Side-chain replacements in a minibinder against the copper chaperone PCu(A)C

The target was the copper chaperone PCu(A)C from Sphingomonas.

Target sequence: MDMRFLPIVSLSLALIGCAQPDPALDVTNATVAASANSAAVYATIDNKGGADRLTGIEVDGRVPISLHETTMTDGVMRMRPVEALDVPANGRLQLKSGGAHGMSVGQISADPPELPLTFRFERHAPISVSATVTGPGGMPMEHGH

Starting binder: SIEELLEMVERFVAKNAGESPDSLLQLAGDFVRRQAPERYRSYADAWAFILTLDYKQWQKENQ

Nothing here was measured in a lab, and all structures and effects on binding are computed predictions.

Trial 1 made the replacements E10->I/Y55->W in the starting binder, which served as the initial reference. E10, on helix 1, formed a salt bridge with target R78 and a hydrogen bond to the backbone of target M79. Y55, on helix 3, hydrogen-bonded to the target backbone at G75 and M77. The predicted effect was strongly negative, and no reliable binding pose emerged. Isoleucine has no carboxylate and tryptophan no hydroxyl, so lost polar contacts at either site could have been responsible.

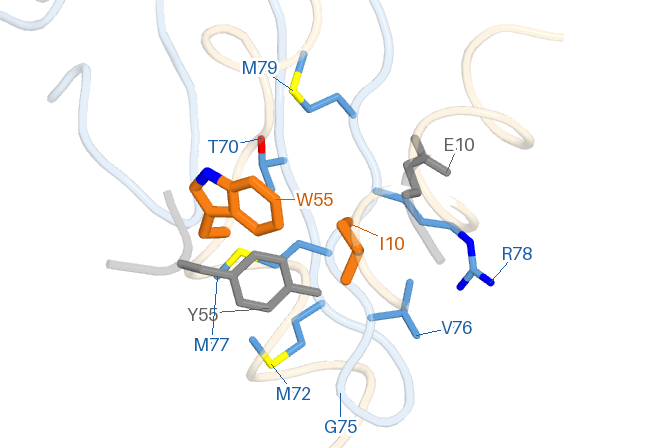
E10->I/Y55->W overlaid on the reference pose near target G75, M77, R78 and M79, with old side chains gray, new ones orange and target residues blue. Only one of the repeated predictions is pictured each time, with dashes for its possible hydrogen bonds; the text goes by what most predictions agree on, which may be fewer bonds.

Trial 2 was S20->R/L53->N. S20 sat in a loop with no steady target contact, while L53 on helix 3 grazed target A33, A40, Y42 and S97. This pair had a large negative predicted effect. R20 found no partner, N53 kept only faint contacts, and binder D45 lost its hydrogen bond to target N37. A polar amide may suit that partly nonpolar patch poorly, but the contacts hardly explain so large a drop.

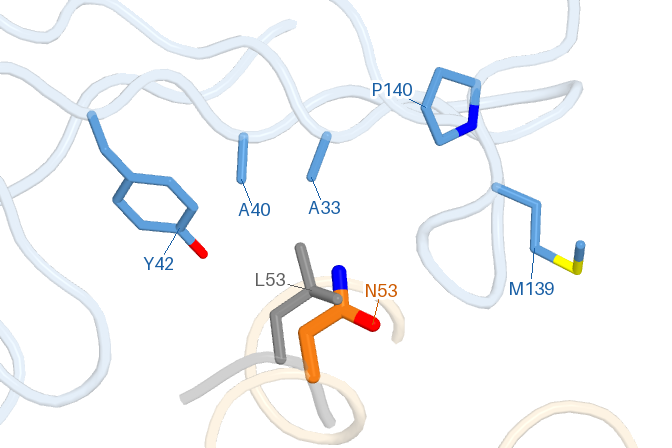
L53->N beside target A33, A40 and Y42.

Trial 3, E10->R/E61->W, changed the partner of target R78 and a loop residue with no lasting target contact. The prediction was strongly negative, and the binder could not be placed with confidence. Putting one arginine against another probably turned attraction into repulsion, though W61 was not tested alone.

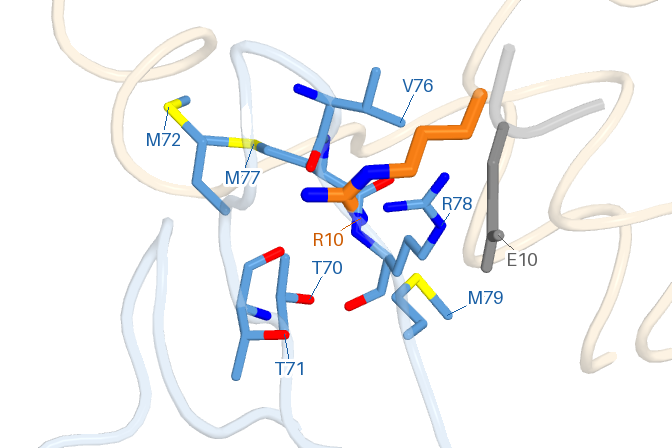
E10->R overlaid on the reference pose near target M77, R78 and M79.

Trial 4 combined E10->S/I50->L. E10 paired with target R78, and I50 on helix 3 nestled among target A40, M79, H101 and M103. The predicted effect was negative and large, leaving no dependable pose. Serine is probably too short to reach the glutamate's partners, and leucine's different branching may have fitted the pocket less well.

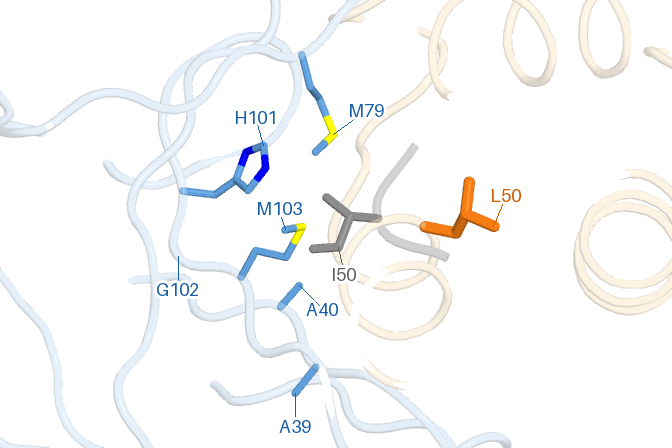
I50->L overlaid on the reference pose among target A40, M79, H101 and M103.

In trial 5, the replacements were L25->Q/F49->Y. L25 on helix 2 brushed target P136, and F49 on helix 3 lay across target A33, A34, S35, S38 and A39. The predicted effect was positive, and this variant became the reference. Y49 kept the ring's contacts and added a hydrogen bond to the backbone of target A33, while both new residues rested against target P136. Tyrosine plausibly helped by offering a hydroxyl to exposed backbone without giving up aromatic packing, although this trial could not apportion the credit.

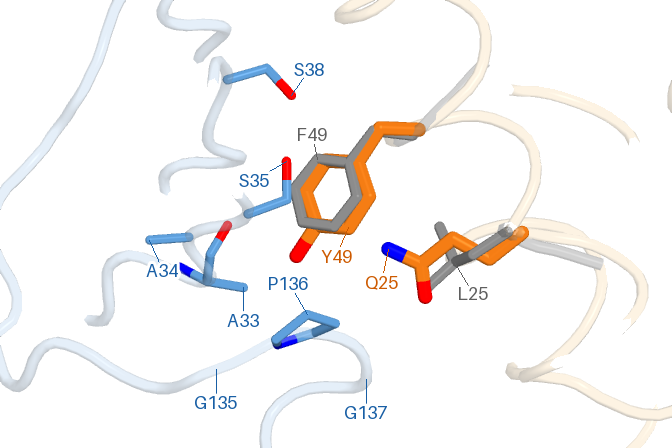
L25->Q/F49->Y with target A33, A34, S35, S38 and P136.

Trial 6, I50->V/Y55->F, trimmed the isoleucine beside target M79 and H101 and the tyrosine bonded to target G75 and M77. The result was a negative predicted effect. V50 no longer reached target H101, and F55 touched target M72 and M77 without the backbone hydrogen bonds. Either loss could have mattered, and a new bond from binder D54 to target H101 apparently did not compensate.

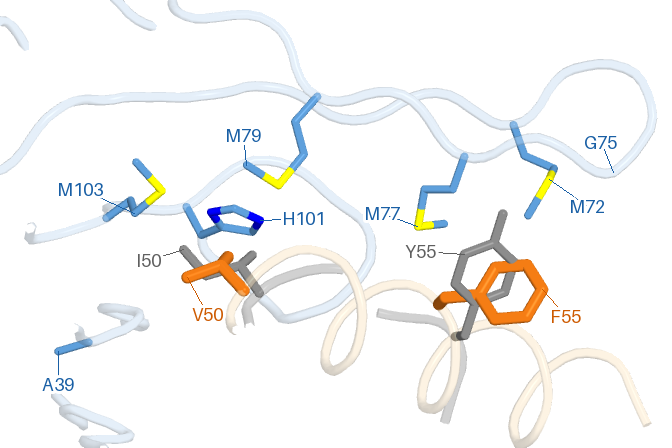
I50->V/Y55->F with target M72, G75, M77, M79, H101 and M103.

Trial 7 was D45->A/Y55->F. In this reference, D45 on helix 3 only skimmed target N37 and S38, while Y55 held its backbone bonds. Here the predicted effect was strongly negative. A45 remained peripheral, F55 again lacked the bonds, and contacts from binder A46 to target M103 and binder Y49 to target A34 disappeared. Binder D54 gained bonds to target S97 and H101. Together with trial 6, this suggested that the Y55 hydroxyl mattered, though neither trial isolated it.

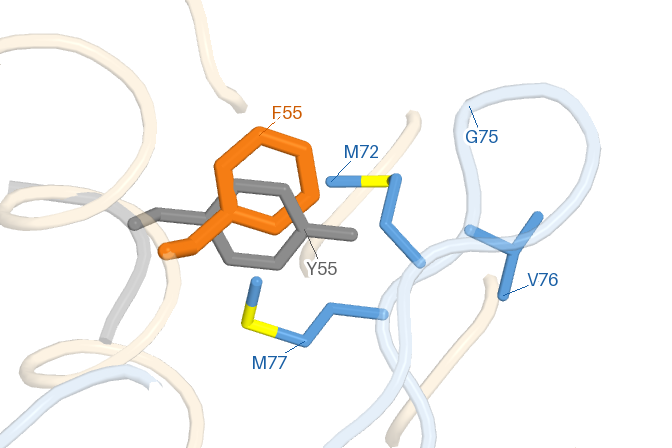
Y55->F near target M72, G75, V76 and M77.

Trial 8 introduced E10->Q/L51->F. E10 engaged target R78 and M79, and L51 on helix 3 lay against target M77 and M79. The prediction came out negative. F51 kept both methionine contacts and reached target R78, but Q10 made no steady contact, and binder A14 left target V76, among other shifts. Removing the charge may have loosened helix 1, or the bulkier ring may have nudged it away.

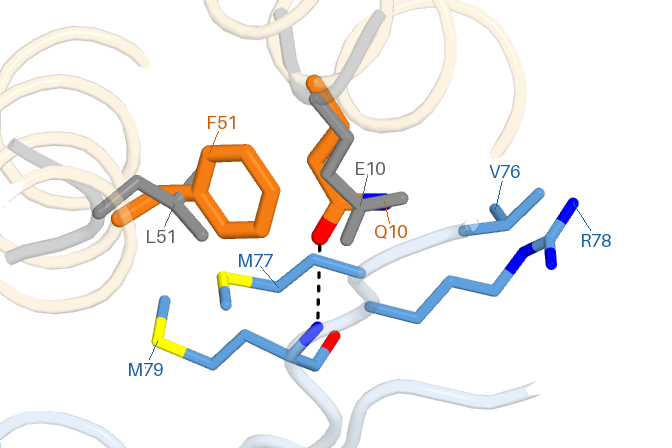
E10->Q/L51->F beside target V76, M77, R78 and M79.

Trial 9, Q25->L/S42->A, reverted the glutamine resting on target P136 and changed a helix 3 serine that just reached target V105. The predicted effect was about neutral, so the reference stayed. L25 had no steady contact, and A42 touched as lightly as the serine had. Q25 therefore looked dispensable, pointing to Y49 as the likelier source of the gain in trial 5.

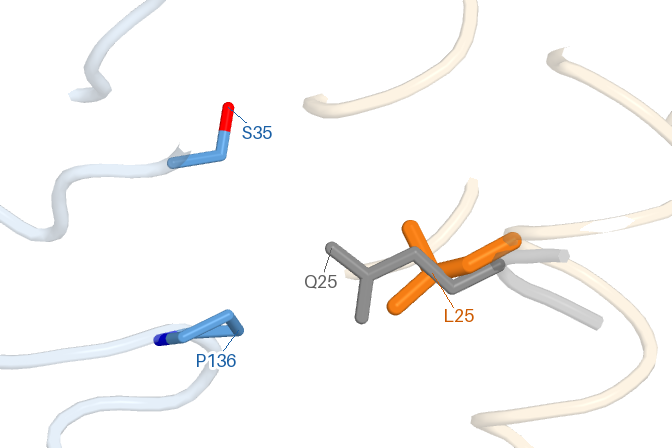
Q25->L near target S35 and P136.

Trial 10 made L53->M/D54->P in helix 3. L53 had a backbone hydrogen bond to target S97, while D54 hydrogen-bonded to target T70 and the G98 backbone and leaned on target M77. A large negative effect was predicted, with no trustworthy pose. Proline cannot make the aspartate's side-chain bonds and lacks the backbone NH that a helix needs, making it the more likely culprit.

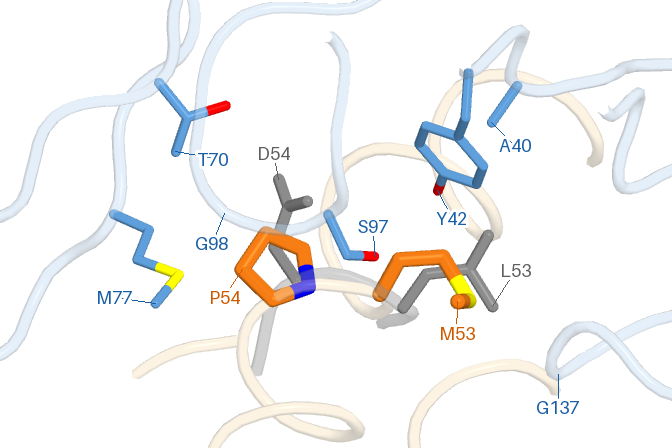
L53->M/D54->P overlaid on the reference pose near target T70, M77, S97 and G98.

Trial 11 was S42->W/Q57->T, both on helix 3, where S42 grazed target V105 and Q57 lay against target S97. Its predicted effect was negative. W42 packed against V105 and T57 gained a hydrogen bond to S97, but binder A46 lost target M103, and binder Y49 lost target S38 and A39. The local gains may have come at the cost of how the middle of the helix sat.

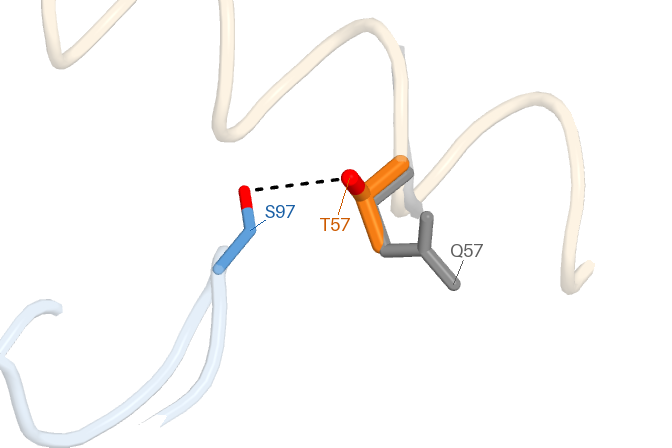
Q57->T beside target S97.

Trial 12, Y49->M/I50->F, replaced the ring spread over the target surface around A33 and S38, along with the isoleucine next to target H101. The effect was predicted to be strongly negative. M49 retained only target S35, while F50 lost H101 and extended toward target S38 and A39. A flexible methionine probably could not substitute for a flat, hydrogen-bonding ring, and phenylalanine may have been too bulky for its pocket.

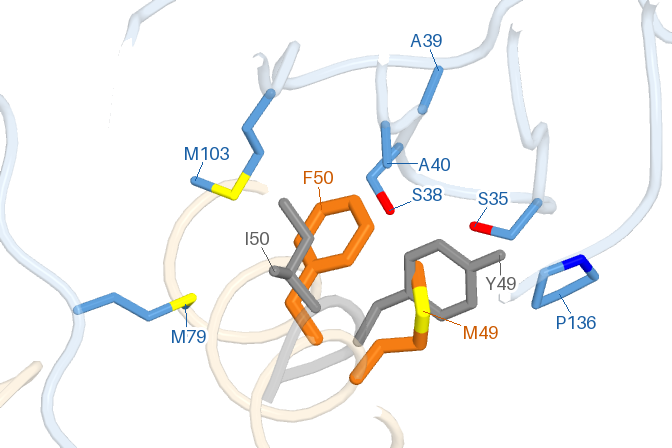
Y49->M/I50->F with target S35, S38, A39, A40, M79 and M103.

Trial 13 tested E7->A/A46->P. E7 on helix 1 formed a salt bridge with target R78 in this reference, and A46 on helix 3 sat against target M103. The predicted effect was again strongly negative, and the complex could not be modelled confidently. Proline may have distorted the main binding helix, and the lost charge pair could have added to the damage.

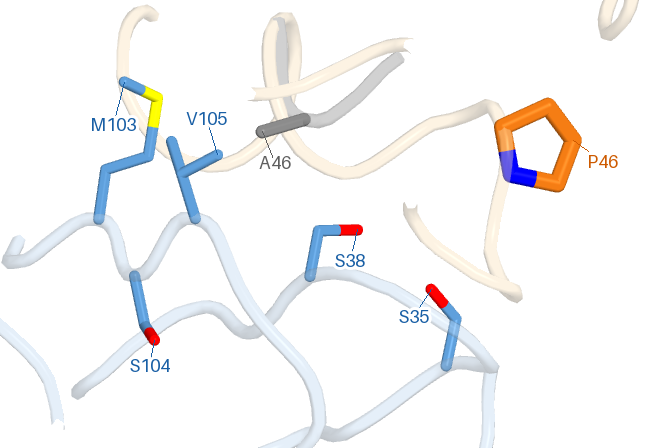
A46->P overlaid on the reference pose near target S38, M103 and V105.

Trial 14 tested D45->Y/K56->A on helix 3. D45 lightly touched target N37 and S38, and K56 had no steady partner. A positive effect was predicted, and the variant became the reference, carrying Q25 and Y49 with it. Y45 only brushed target S35, N37 and S38, A56 made no steady contact, and binder Y49 lost target P136. These contacts do not explain the gain, and neither replacement can be credited alone.

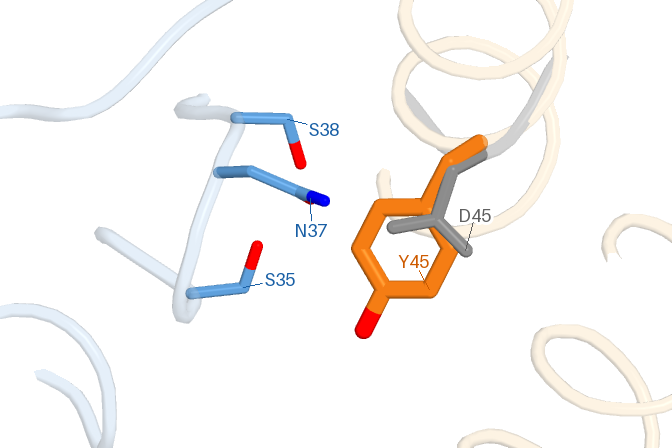
D45->Y beside target S35, N37 and S38.

Trial 15 was P21->F/S42->A. P21 on helix 2 had no consistent target contact, and S42 still skimmed target V105. The predicted effect was essentially neutral, and neither replacement was kept. F21 reached target P136 and G137, A42 stayed marginal, and binder Y49 lost target A34. As in trial 9, contact around P136 seemed to count for little.

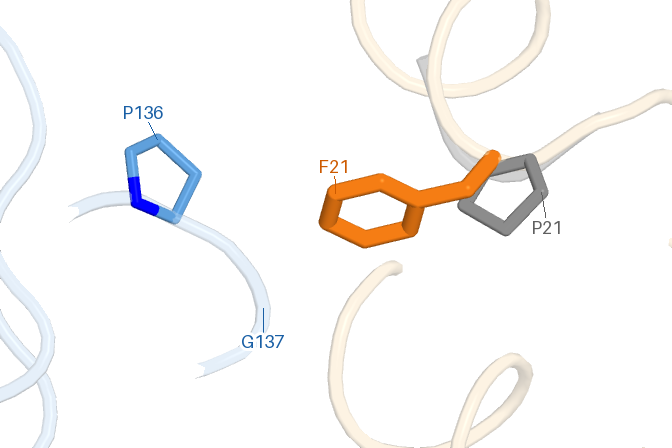
P21->F next to target P136 and G137.

Trial 16 made Y43->R/I50->V. Y43 on helix 3 covered target M103 and V105, near the pocket occupied by I50. This time the prediction was negative. R43 scarcely reached V105, V50 lost target A40, and binder A46 came off M103. Both replacements probably thinned the packing on this hydrophobic patch.

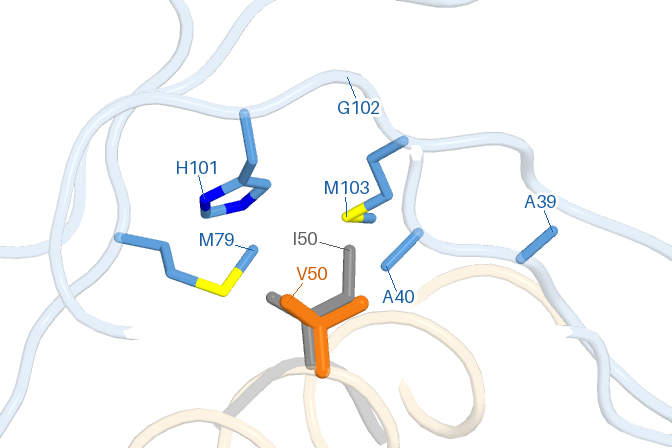
I50->V among target A40, M79, H101 and M103.

Trial 17 was E10->D/I50->L. In this reference, E10 lay along target R78 and hydrogen-bonded to the M79 backbone, while I50 contacted target A40, M79, H101 and M103. The predicted effect was strongly negative, without a credible pose. Aspartate keeps the charge and leucine the size, so reach at position 10, shape at position 50, or both appeared to matter.

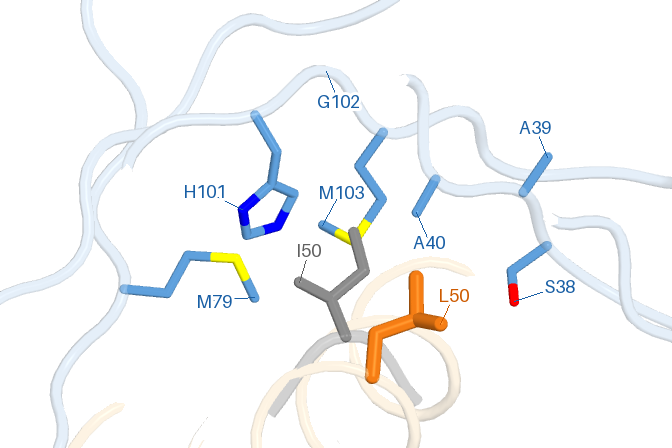
I50->L overlaid on the reference pose near target A39, A40, M79, H101 and M103.

Trial 18, E10->L/S42->Q, changed the glutamate bonded to target M79 and the serine at the edge of target V105. It gave a large negative predicted effect. L10 merely grazed target M77, Q42 made only faint contacts, and binder A14 lost target V76. Without the glutamate's hydrogen bond, helix 1 probably sat less securely against the target strand.

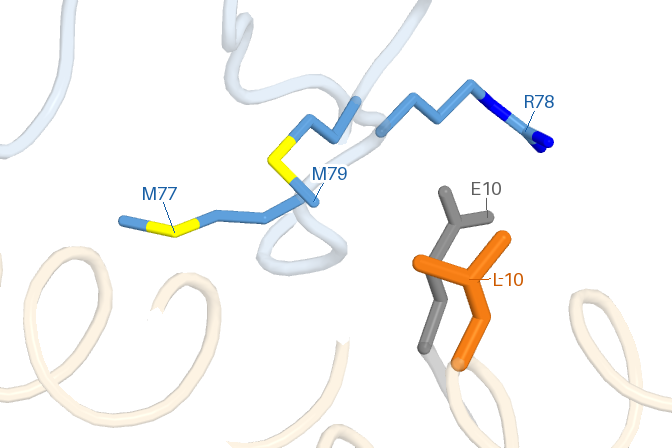
E10->L near target M77, R78 and M79.

Trial 19 combined E10->I/Y45->Q. E10 held target R78 and M79, and Y45 brushed target S35, N37 and S38. The predicted effect was negative. I10 still lay against R78 but made no bond to the M79 backbone, while Q45 gained a hydrogen bond to N37. Nonpolar contact seemed an incomplete substitute for glutamate, although removing Y45 may also have contributed.

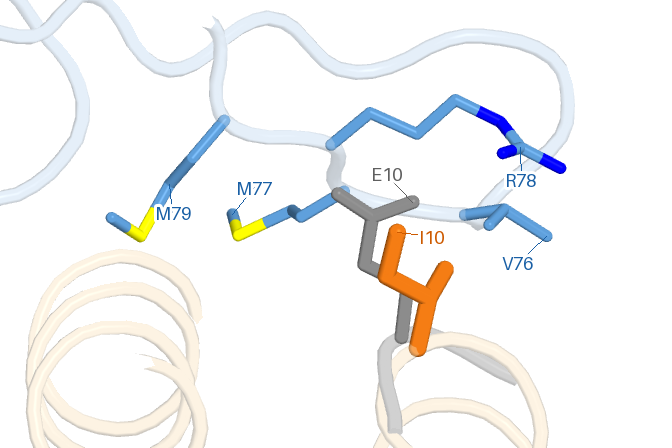
E10->I beside target V76, M77, R78 and M79.

The best design overall came from trial 14 and carried L25->Q/D45->Y/F49->Y/K56->A. Relative to the start, the combined predicted effect was strongly positive, and the interface was modelled with confidence.

Final binder: SIEELLEMVERFVAKNAGESPDSLQQLAGDFVRRQAPERYRSYAYAWAYILTLDYAQWQKENQ

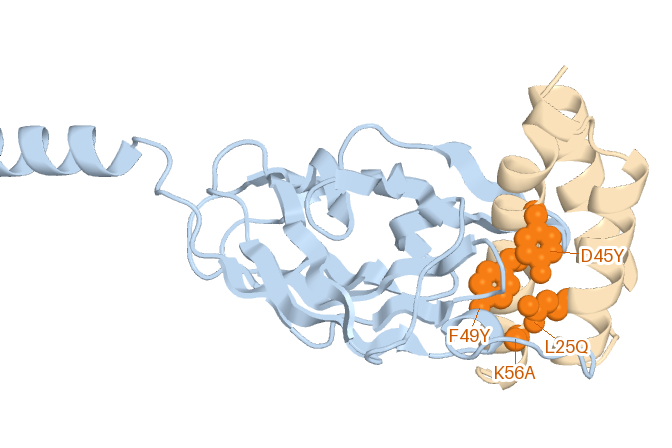
The whole final complex, with the target pale blue, the binder pale orange and side chains that differ from the start as orange spheres.

The predictions favored a binder that laid the hydrophobic face of helix 3 across the target's methionine-rich strands. Binder Y43, A46, W47 and I50 gathered around target M103, with W47 and I50 also reaching M79, while binder L51, Y55 and W58 covered target M77. Isoleucine looked the best fit at position 50, since variants with valine, leucine or phenylalanine all fared worse, though always alongside another replacement. W47 and W58 were never varied, so their importance rests on modelled contacts alone.

Around that core, the predictions favored side chains able to hydrogen-bond to the target backbone: glutamate at 10 beside target R78 and M79, tyrosine at 49 for target A33, aspartate at 54 for target G98 and nearby T70, and tyrosine at 55 for target G75 and M77. Binder Y45 and A56 were favored as a pair, for unclear reasons. The predictions argued against proline in helix 3, against shortening, neutralizing or reversing the charge of E10, and against giving up the rings at 43 and 49. Extra contact at the rim, near target P136 or V105, brought no predicted benefit that could be traced to it.